Side-chain replacements in an antibody against a UPF0235 protein

The target is the UPF0235 protein GGD88_003642 from Rhodospirillaceae. Its site brings together an acidic N-terminal stretch, several strands and a helix near the C-terminus. The binder is an antibody Fv with a heavy and a light chain. Every structure and outcome here is a computed prediction, not a laboratory measurement.

Target sequence: MTDWADPESDAALPLTPDPEGARLVVRLTPKAARDGIEGLAADADGRPHLRVSVTAVPEAGKANAALVGLLAKRWKLPKRAIAVVAGATDRRKTLRITADAATVEDLTRRLRSLPRR

Starting design: VH: EVQLVQSGAEVKKPGASVKVSCKASGYSFSLMNYHWVRQAPGQGLEWIGGIDPLLDKTKYRQKFQGRVTMTADTSTSTVYMELSSLRSEDTAVYYCARTILFYIPGGGGNPLDVWGQGTLVTVSS VL: DVQVTQSPSSLSASVGDRVTITCRSSQSVKNFWGVDVLSWYLHKPGKAPQLLIYEASNRASGVPDRFSGSGSGTDFTLTISSLQPEDFATYYCMQFRRGRMTFGQGTKVEIK

Predicted structure:
């Protein structure tokens, strides 16, 4: 059990469903000690994001590719289903995930189980 | 758009059970949490409990623990509340309401943003 | 258990009056990230409750700007800057921490 927020929660997820799948807000930390999905956090305005770390250097194309690869592997999605659609040169990024409703539901379950940071 | 439509009024005797339904209209039923709130005559709003259909988890207010069961049927987009061992003080209008699991610009947190029309449950001898 | 107490329990006011309702929680309503998970509702007889304010101070969609919320942590205020005929109702605050909700006892706003 973590010493921070109850994951059942009083906070919204950074995933927003749409007819083609969902959008996901991520905050990427490049040049980290290891690749990892760290948990859910919010910025000062209370806007949620998924924290992700990659070992790749912060050069825009490399860190973004590592991000997409990590999520695709962990969530068993093809890499082409995940695209950076905003914030390509920013740590705060918006991803589009192309997926059916069942996959969006599964992603929601995975996100709900993550620790709050 | 998104609506919560509840089952009709019920009249019950003490000791009986009642099961109220709440049907959601919307594409993302399992991406919402649902809550039941009641108002007895002359009283304020009282939270009974809530259900997360996606994780199949419930939370109940302690005073209802052991007497209330909440369930969800994803195939019909319906949540249910069953209250057993009814007493006259359970006479109330019972509301279902939802919270959104995901962030919406200009709307956030976990407010009860959509409410059902209410179901009057009367417990009398 | 979190206790939530509103003040006053009732008040009488005229159209055009400024109305202030307070809400006190026995524990902070701030979640892990410091967001005040407190909302305000309007309730009229025969109708479902209606959301007015979420996260202490944000107006819900379609709510007139005469309604405002303020406060943080344990102490909160709903203000109606100029009371209108449709504003005579009962008002509730509600805290929502760790998936559990507590309503205040309500404040009935009556016509003078």
């Amino acid at each position: 059990m973590t010493d921070w927020a109850d994951p059942e929660s009083d906070a919204a997820l950074p995933l927003t469903p749409d007819p083609e799948g969902a959008r996901l807000v991520v905050r990427l930390t490049p040049k980290a000690a290891r690749d990892g999905i760290e948990g859910l956090a919010a910025d000062a305005d209370g806007r949620p994001h998924l924290r992700v770390s990659v070992t790749a250097v912060p050069e825009a194309g490399k860190a973004n590719a590592a991000l997409v690869g990590l999520l695709a592997k962990r969530w068993k999605l093809p890499k082409r289903a995940i695209a950076v659609v905003a914030g390509a040169t920013d740590r705060r990024k918006t991803l589009r995930i192309t997926a059916d409703a069942a996959t969006v539901e599964d992603l929601t379950r995975r996100l709900r189980s993550l620790p709050r940071r | 758009e998104v609506q919560l439509v509840q089952s009709g009024a019920e009249v019950k005797k003490p000791g009986a059970s009642v099961k109220v339904s709440c049907k959601a209209s919307g594409y993302s039923f399992s991406l919402m949490n649902y809550h039941w709130v009641r108002q007895a005559p002359g009283q304020g709003l009282e939270w009974i409990g809530g259900i997360d259909p996606l994780l199949d988890k419930t939370k109940y207010r302690q005073k209802f623990q052991g007497r209330v069961t909440m369930t969800a049927d994803t195939s019909t987009s319906t949540v249910y509340m069953e209250l057993s061992s009814l007493r006259s003080e359970d006479t109330a209008v019972y509301y279902c309401a939802r919270t959104i699991l995901f962030y919406i610009p200009g709307g956030g947190g976990n407010p009860l943003d959509v409410w059902g029309q209410g179901t009057l449950v009367t417990v009398s001898s | 258990d979190v206790q939530v107490t509103q003040s006053p329990s009732s008040l009488s006011a005229s159209v055009g009056d400024r109305v202030t309702i307070t809400c006190r929680s026995s524990q902070s309503v701030k979640n892990f990230w410091g967001v005040d998970v407190l909302s305000w509702y309007l309730h009229k007889p025969g109708k479902a409750p209606q959301l007015l304010i979420y996260e202490a101070s944000n107006r819900a969609s379609g709510v007139p700007d005469r309604f405002s919320g303020s406060g943080s942590g344990t102490d909160f205020t709903l203000t109606i800057s100029s009371l209108q005929p449709e504003d005579f109702a009962t008002y509730y605050c509600m805290q929502f921490r760790r998936g559990r909700m507590t309503f205040g006892q309500g404040t009935k706003v009556e016509i003078k």

Numbering runs sequentially along each chain, and binder residues are always marked heavy or light. At the start, CDR-H2 faces the target helix bearing Thr108 and Arg112, CDR-H3 pairs with the backbone of target Leu13, and the light chain meets target Asp10 and the strand from Leu40 to Ala42. Each round ranks a variant against the template, the best design so far.

In round 1, does light N31H + light W33V hurt binding?

Result: Yes, it badly hurts predicted binding, and the template stays. In CDR-L1, light Asn31 hydrogen-bonds to the backbone of target Asp10, while light Trp33 covers target Ala11, Leu40, Ala41, Ala42 and Arg116. The variant cannot be placed reliably. Valine may be too small for this largely nonpolar patch, but either replacement could be responsible.

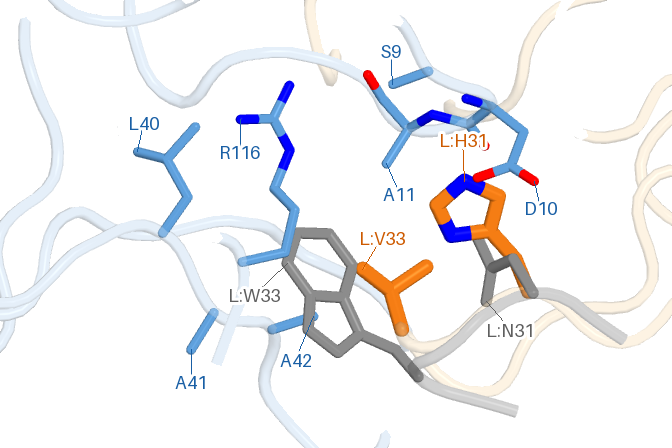
Light W33V + light N31H laid onto the template's pose near target Asp10 and Leu40, with old side chains gray, new ones orange and target residues blue. Only one of the repeated predictions is pictured each time, with dashes for its possible hydrogen bonds; the text goes by what most predictions agree on, which may be fewer bonds.

In round 2, is heavy Y103R an upgrade?

Result: No, it is a large predicted downgrade and is dropped. Heavy Tyr103 in CDR-H3 pairs with the backbone of target Leu13 and rests against target Arg47 and Pro48. The variant has no dependable pose, but losing the ring and bringing a positive charge toward target Arg47 are plausible causes.

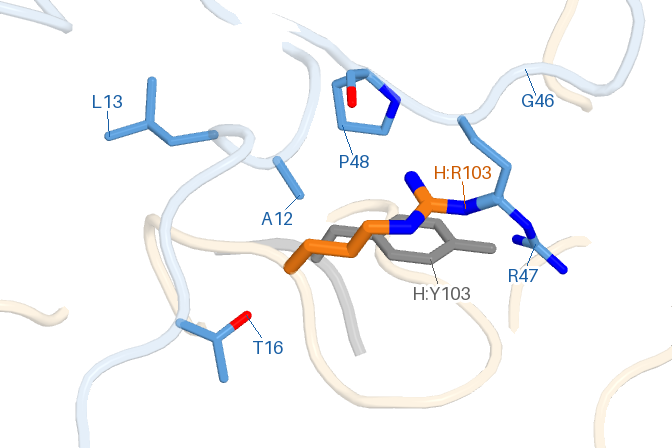
Heavy Y103R beside target Leu13, Arg47 and Pro48.

In round 3, does the heavy F102L variant lose affinity for the target?

Result: Yes, predicted affinity falls, so heavy Phe102 stays. This CDR-H3 ring lies against target Pro17. Leucine touches both Pro17 and Leu13 of the target, but the binder shifts. Heavy Lys57 and heavy Lys59 reach target Trp4, while heavy Leu101 loses its backbone bond to target Leu13 and heavy Asn110 its packing against target Asp10. The ring may help keep the loop in register.

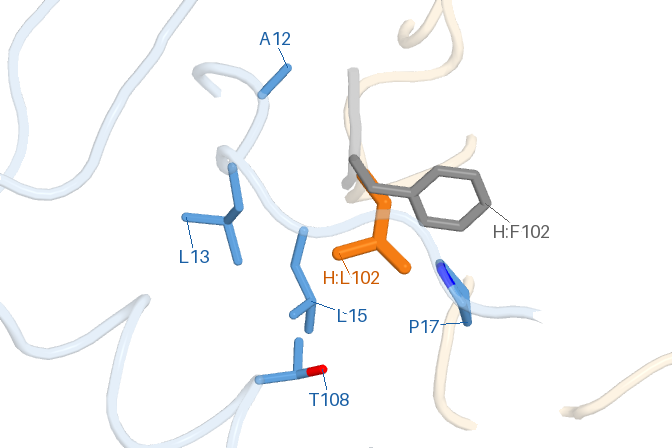
Heavy F102L among target Leu13, Leu15, Pro17 and Thr108.

In round 4, does heavy L54Y + heavy K59N affect binding?

Result: It seems to: modelled binding weakens greatly, and neither replacement is kept. In CDR-H2, heavy Leu54 sits against target Glu105, Thr108 and Arg109, and heavy Lys59 forms a salt bridge with target Asp6. The new contacts are uncertain. Tyrosine may crowd the helix, and asparagine lacks the charge for that bridge.

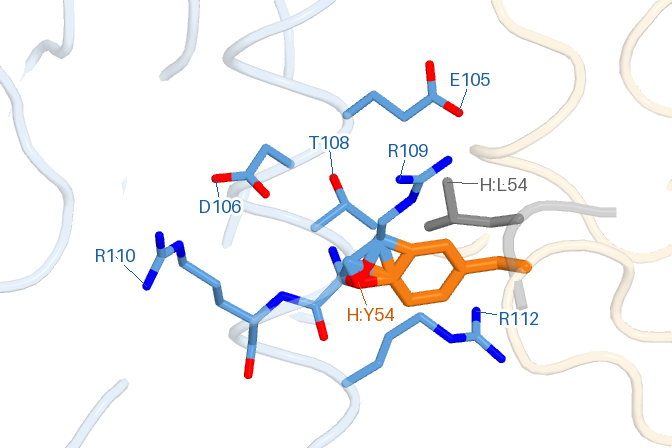
Heavy L54Y beside target Glu105, Thr108 and Arg109.

In round 5, does heavy L101M hurt binding?

Result: No, it is predicted to help, and the variant becomes the template. At this CDR-H3 position, leucine and methionine make the same backbone hydrogen bond with target Leu13. The contacts do not explain the gain, though a flexible, unbranched side chain might fit more easily.

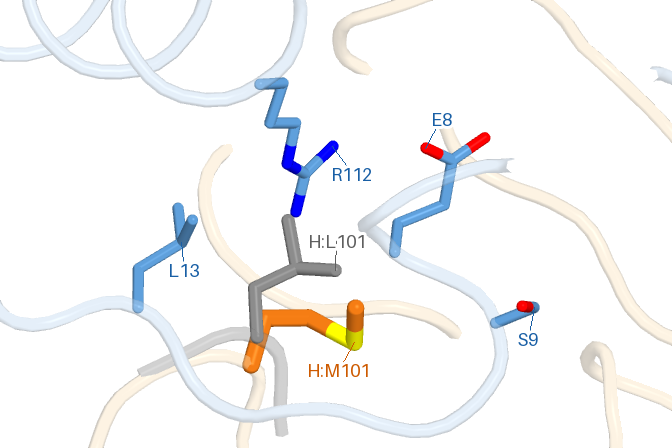
Heavy L101M near target Leu13 and Arg112.

In round 6, is heavy M101H + heavy F102M + light V35L an upgrade?

Result: No, it is a steep predicted downgrade, and the template stands. Beforehand, heavy Met101 pairs with target Leu13, heavy Phe102 meets target Pro17, and light Val35 in CDR-L1 touches target Gly46. No trustworthy arrangement emerges afterward. Round 3 makes the lost phenylalanine a suspect, without clearing the other replacements.

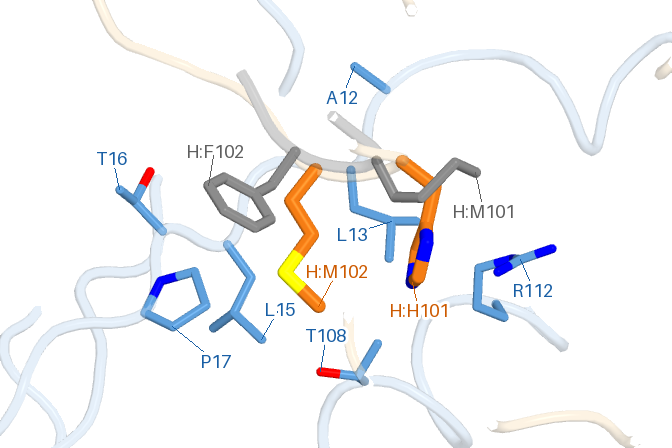
Heavy M101H + heavy F102M near target Leu13, Pro17 and Arg112.

In round 7, does the light N31Y + light R98Y variant lose affinity?

Result: Yes, much of its predicted affinity is lost, and it is set aside. Light Asn31 bonds to the backbone of target Asp10. Light Arg98 in CDR-L3 bonds to that aspartate through its own backbone and leans on target Trp4. The variant's placement is unresolved, but added rings and less positive charge may suit this acidic stretch poorly.

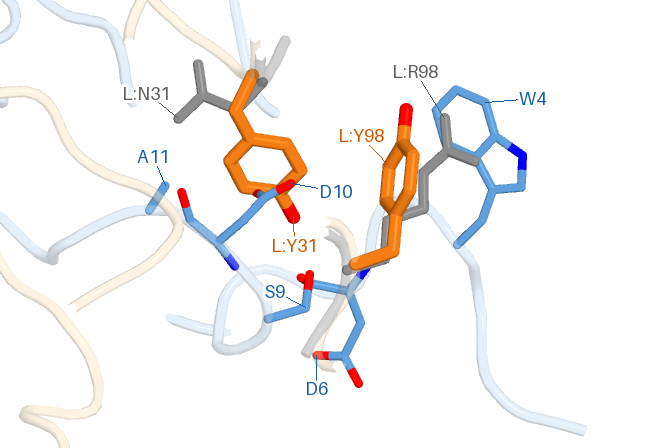
Light N31Y + light R98Y laid onto the template's pose near target Trp4 and Asp10.

In round 8, does heavy L54W + heavy M101W + light N31F change binding?

Result: It seems to: computed binding weakens sharply, leaving the template as it is. The original residues meet the target's C-terminal helix, Leu13 and Asp10, respectively. Each becomes a bulky aromatic, so crowding is a reasonable guess, although there is no reliable pose to show where.

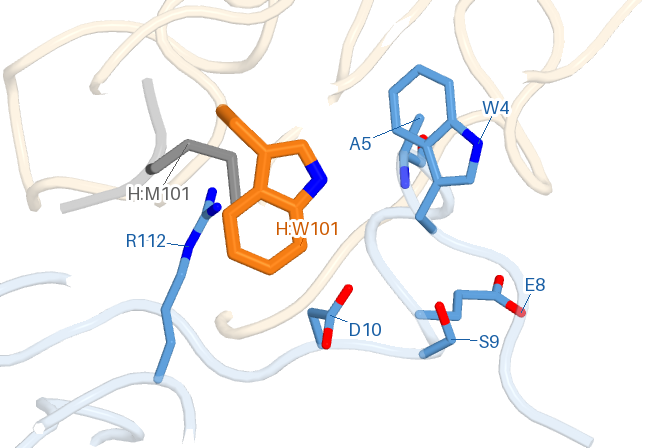
Heavy M101W near target Trp4, Glu8 and Arg112.

In round 9, does heavy T99Y + light G99A hurt binding?

Result: No, it helps predicted binding, and both replacements enter the template. Heavy Thr99 in CDR-H3 has no consistent contact with the target, whereas the longer tyrosine hydrogen-bonds to the backbone of target Ser9. Light position 99 in CDR-L3 only grazes target Ser9 and Asp10, as glycine or alanine. The new bond may contribute, and alanine may stiffen its loop, but their effects are not separated.

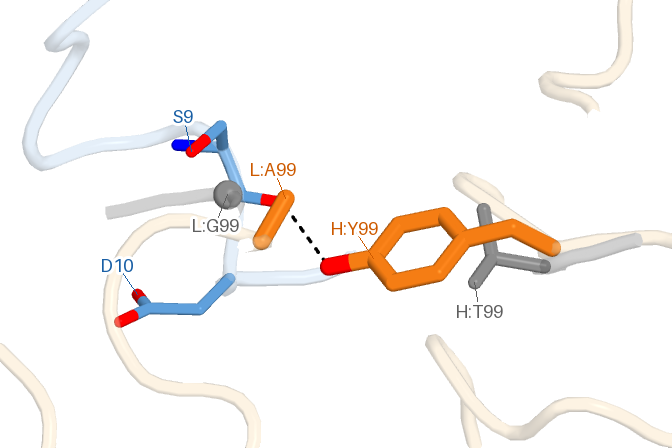
Light G99A + heavy T99Y beside target Ser9 and Asp10.

In round 10, is heavy L31F + heavy F102D + light R98Y an upgrade?

Result: No, the prediction is a severe downgrade, and nothing is carried forward. In the template, heavy Leu31 in CDR-H1 touches target Pro17 and Glu105, and light Arg98 engages target Pro7, Ser9 and Asp10. Heavy Phe102 now nestles among target Leu13, Leu15, Pro17 and Thr108. Burying an aspartate there is probably costly, though the variant's structure is too uncertain to assign blame.

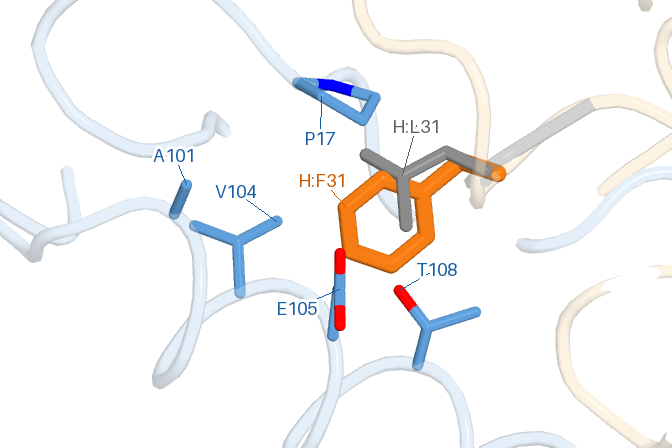
Heavy L31F laid onto the template's pose near target Pro17, Glu105 and Thr108.

In round 11, does the heavy L54S + light R98I + light R100H variant lose affinity?

Result: Yes, expected affinity drops greatly, and the template holds. Heavy Leu54 lies along the target helix, light Arg98 bonds through its backbone to target Ser9 and Asp10, and light Arg100 in CDR-L3 forms a salt bridge with target Asp3. The new contacts cannot be established. Serine offers less nonpolar surface, and removing the arginines probably reduces attraction to the acidic stretch.

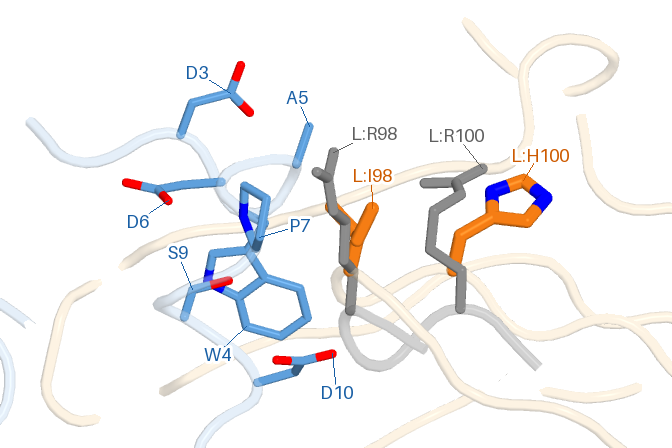
Light R98I + light R100H near target Asp3, Pro7 and Asp10.

In round 12, does heavy M101Y + light F32L + light W33F affect binding?

Result: It seems to: predicted binding improves, and this becomes the template. Heavy Met101 pairs with the backbone of target Leu13 and touches target Arg112. Tyrosine retains that arrangement, adds packing against target Leu13 and Thr108, and hydrogen-bonds to target Arg112. In CDR-L1, light Leu32 keeps target Arg116 and adds target Glu8, while light Phe33 covers the same patch as tryptophan. A ring with a polar tip seems suited to heavy position 101, but the gain belongs to the whole set.

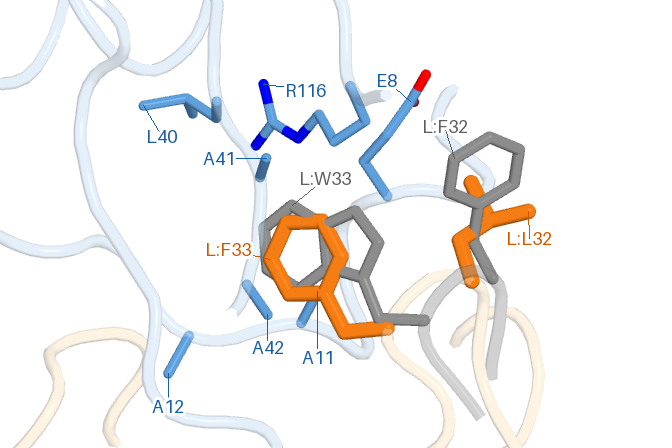
Light W33F + light F32L near target Glu8, Leu40 and Arg116.

In round 13, does heavy Y101H + heavy Y103F + heavy G109D hurt binding?

Result: Yes, modelled binding suffers greatly, and these CDR-H3 replacements are dropped. Heavy His101 keeps the hydrogen bonds but no longer presses against target Leu13 or Thr108. Heavy Phe103 keeps its backbone bonds and its contact with target Arg47 and Pro48, but loses target Ala12. Heavy Gly109 brushes that alanine, whereas aspartate finds no lasting partner. Heavy His35 gains contact with target Trp4. Thinner packing and an unpaired charge could both matter.

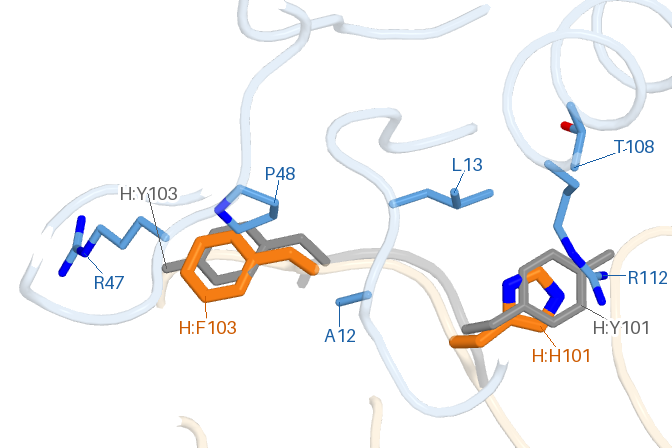
Heavy Y103F + heavy Y101H near target Leu13, Arg47 and Arg112.

In round 14, is heavy Y101W an upgrade?

Result: No, it is a large predicted downgrade, so tyrosine stays. Tryptophan still meets target Leu13 and Thr108 but loses both the hydrogen bond and the packing with target Arg112. Neighbouring heavy Phe102 loses touch with target Leu13 and Thr108, although heavy Tyr103 gains a hydrogen bond to target Arg47. The larger ring appears to disturb its neighbour's fit.

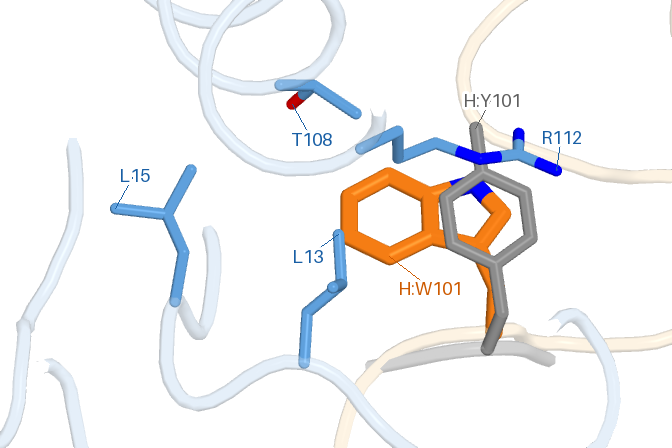
Heavy Y101W among target Leu13, Thr108 and Arg112.

In round 15, does the heavy F102V variant lose affinity?

Result: Yes, predicted affinity falls steeply, and the template is retained. Phenylalanine spans target Leu13, Leu15, Pro17 and Thr108, while valine reaches only the proline. Heavy Tyr103 gains a backbone bond with target Leu15 but loses its packing against target Arg47. Together with round 3, this suggests that being nonpolar is not enough here and that the ring's size and shape matter.

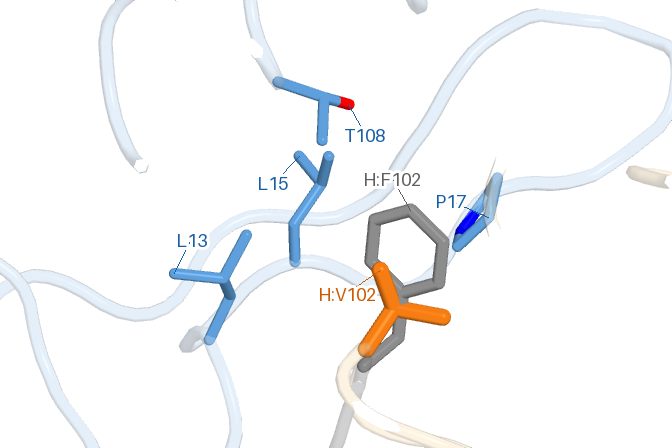
Heavy F102V among target Leu13, Leu15, Pro17 and Thr108.

In round 16, does heavy Y101R + light F33Y alter binding?

Result: It seems to: computed binding is far weaker, and neither replacement is kept. Heavy Arg101 holds the backbone pairing but gives up packing against target Leu13 and Thr108, and it brings a like charge close to target Arg112 in place of a hydrogen bond. Light Tyr33 retains the target alanines but loses target Leu40, Pro48 and Arg116. The salt bridge from light Arg100 to target Asp3 also disappears. Repulsion and reduced coverage are both plausible causes.

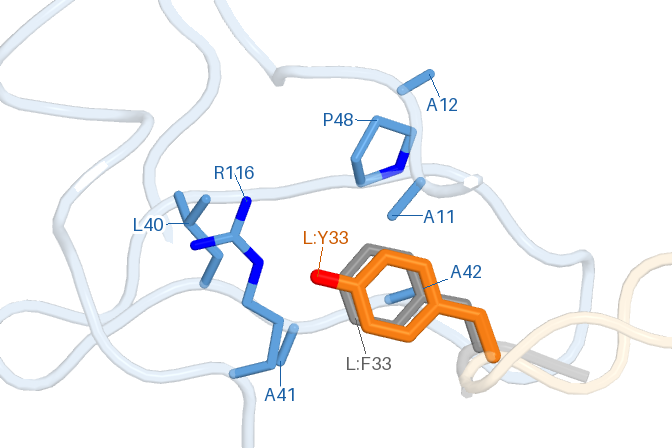
Light F33Y near target Ala11, Leu40, Pro48 and Arg116.

The best design overall is the template from round 12. It carries heavy T99Y + heavy L101Y + light F32L + light W33F + light G99A, has a confidently modelled interface, and is predicted to be far better than the start.

Final design: VH: EVQLVQSGAEVKKPGASVKVSCKASGYSFSLMNYHWVRQAPGQGLEWIGGIDPLLDKTKYRQKFQGRVTMTADTSTSTVYMELSSLRSEDTAVYYCARYIYFYIPGGGGNPLDVWGQGTLVTVSS VL: DVQVTQSPSSLSASVGDRVTITCRSSQSVKNLFGVDVLSWYLHKPGKAPQLLIYEASNRASGVPDRFSGSGSGTDFTLTISSLQPEDFATYYCMQFRRARMTFGQGTKVEIK

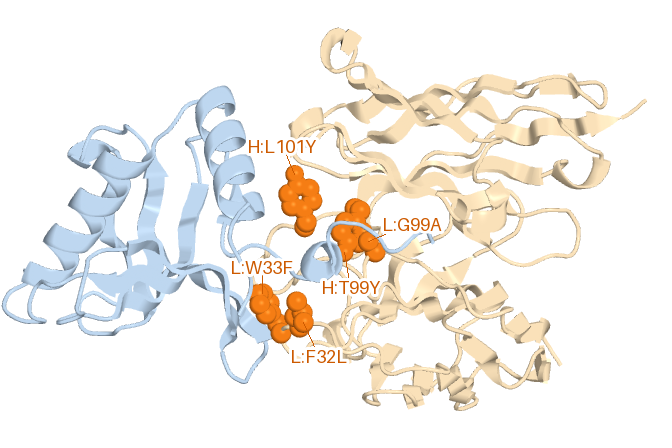
The whole final complex, with the target pale blue, the binder pale orange and side chains that differ from the start as orange spheres.

The predictions favor an aromatic CDR-H3 that pairs with the backbone of target Leu13. Single replacements give the firmest evidence. Heavy position 102 prefers phenylalanine to leucine or valine in the nonpolar hollow by target Pro17. Heavy position 101 prefers tyrosine, which both packs and bonds to target Arg112, to the bulkier tryptophan. Heavy position 103 prefers tyrosine to arginine beside target Arg47.

Evidence elsewhere comes from combined replacements and is less certain. It favors heavy Tyr99 reaching target Ser9, heavy Leu54 against the helix, and light Phe33 over the patch around target Leu40, along with light Leu32 and light Ala99. Along the acidic stretch, the best design keeps light Asn31 and the arginines at light positions 97, 98 and 100, while heavy Asp52 pairs with target Arg112. The predictions argue against shrinking or charging heavy Phe102, placing positive charge beside the target's arginines, stripping it from CDR-L3, or adding bulky rings at heavy position 54 and light position 31.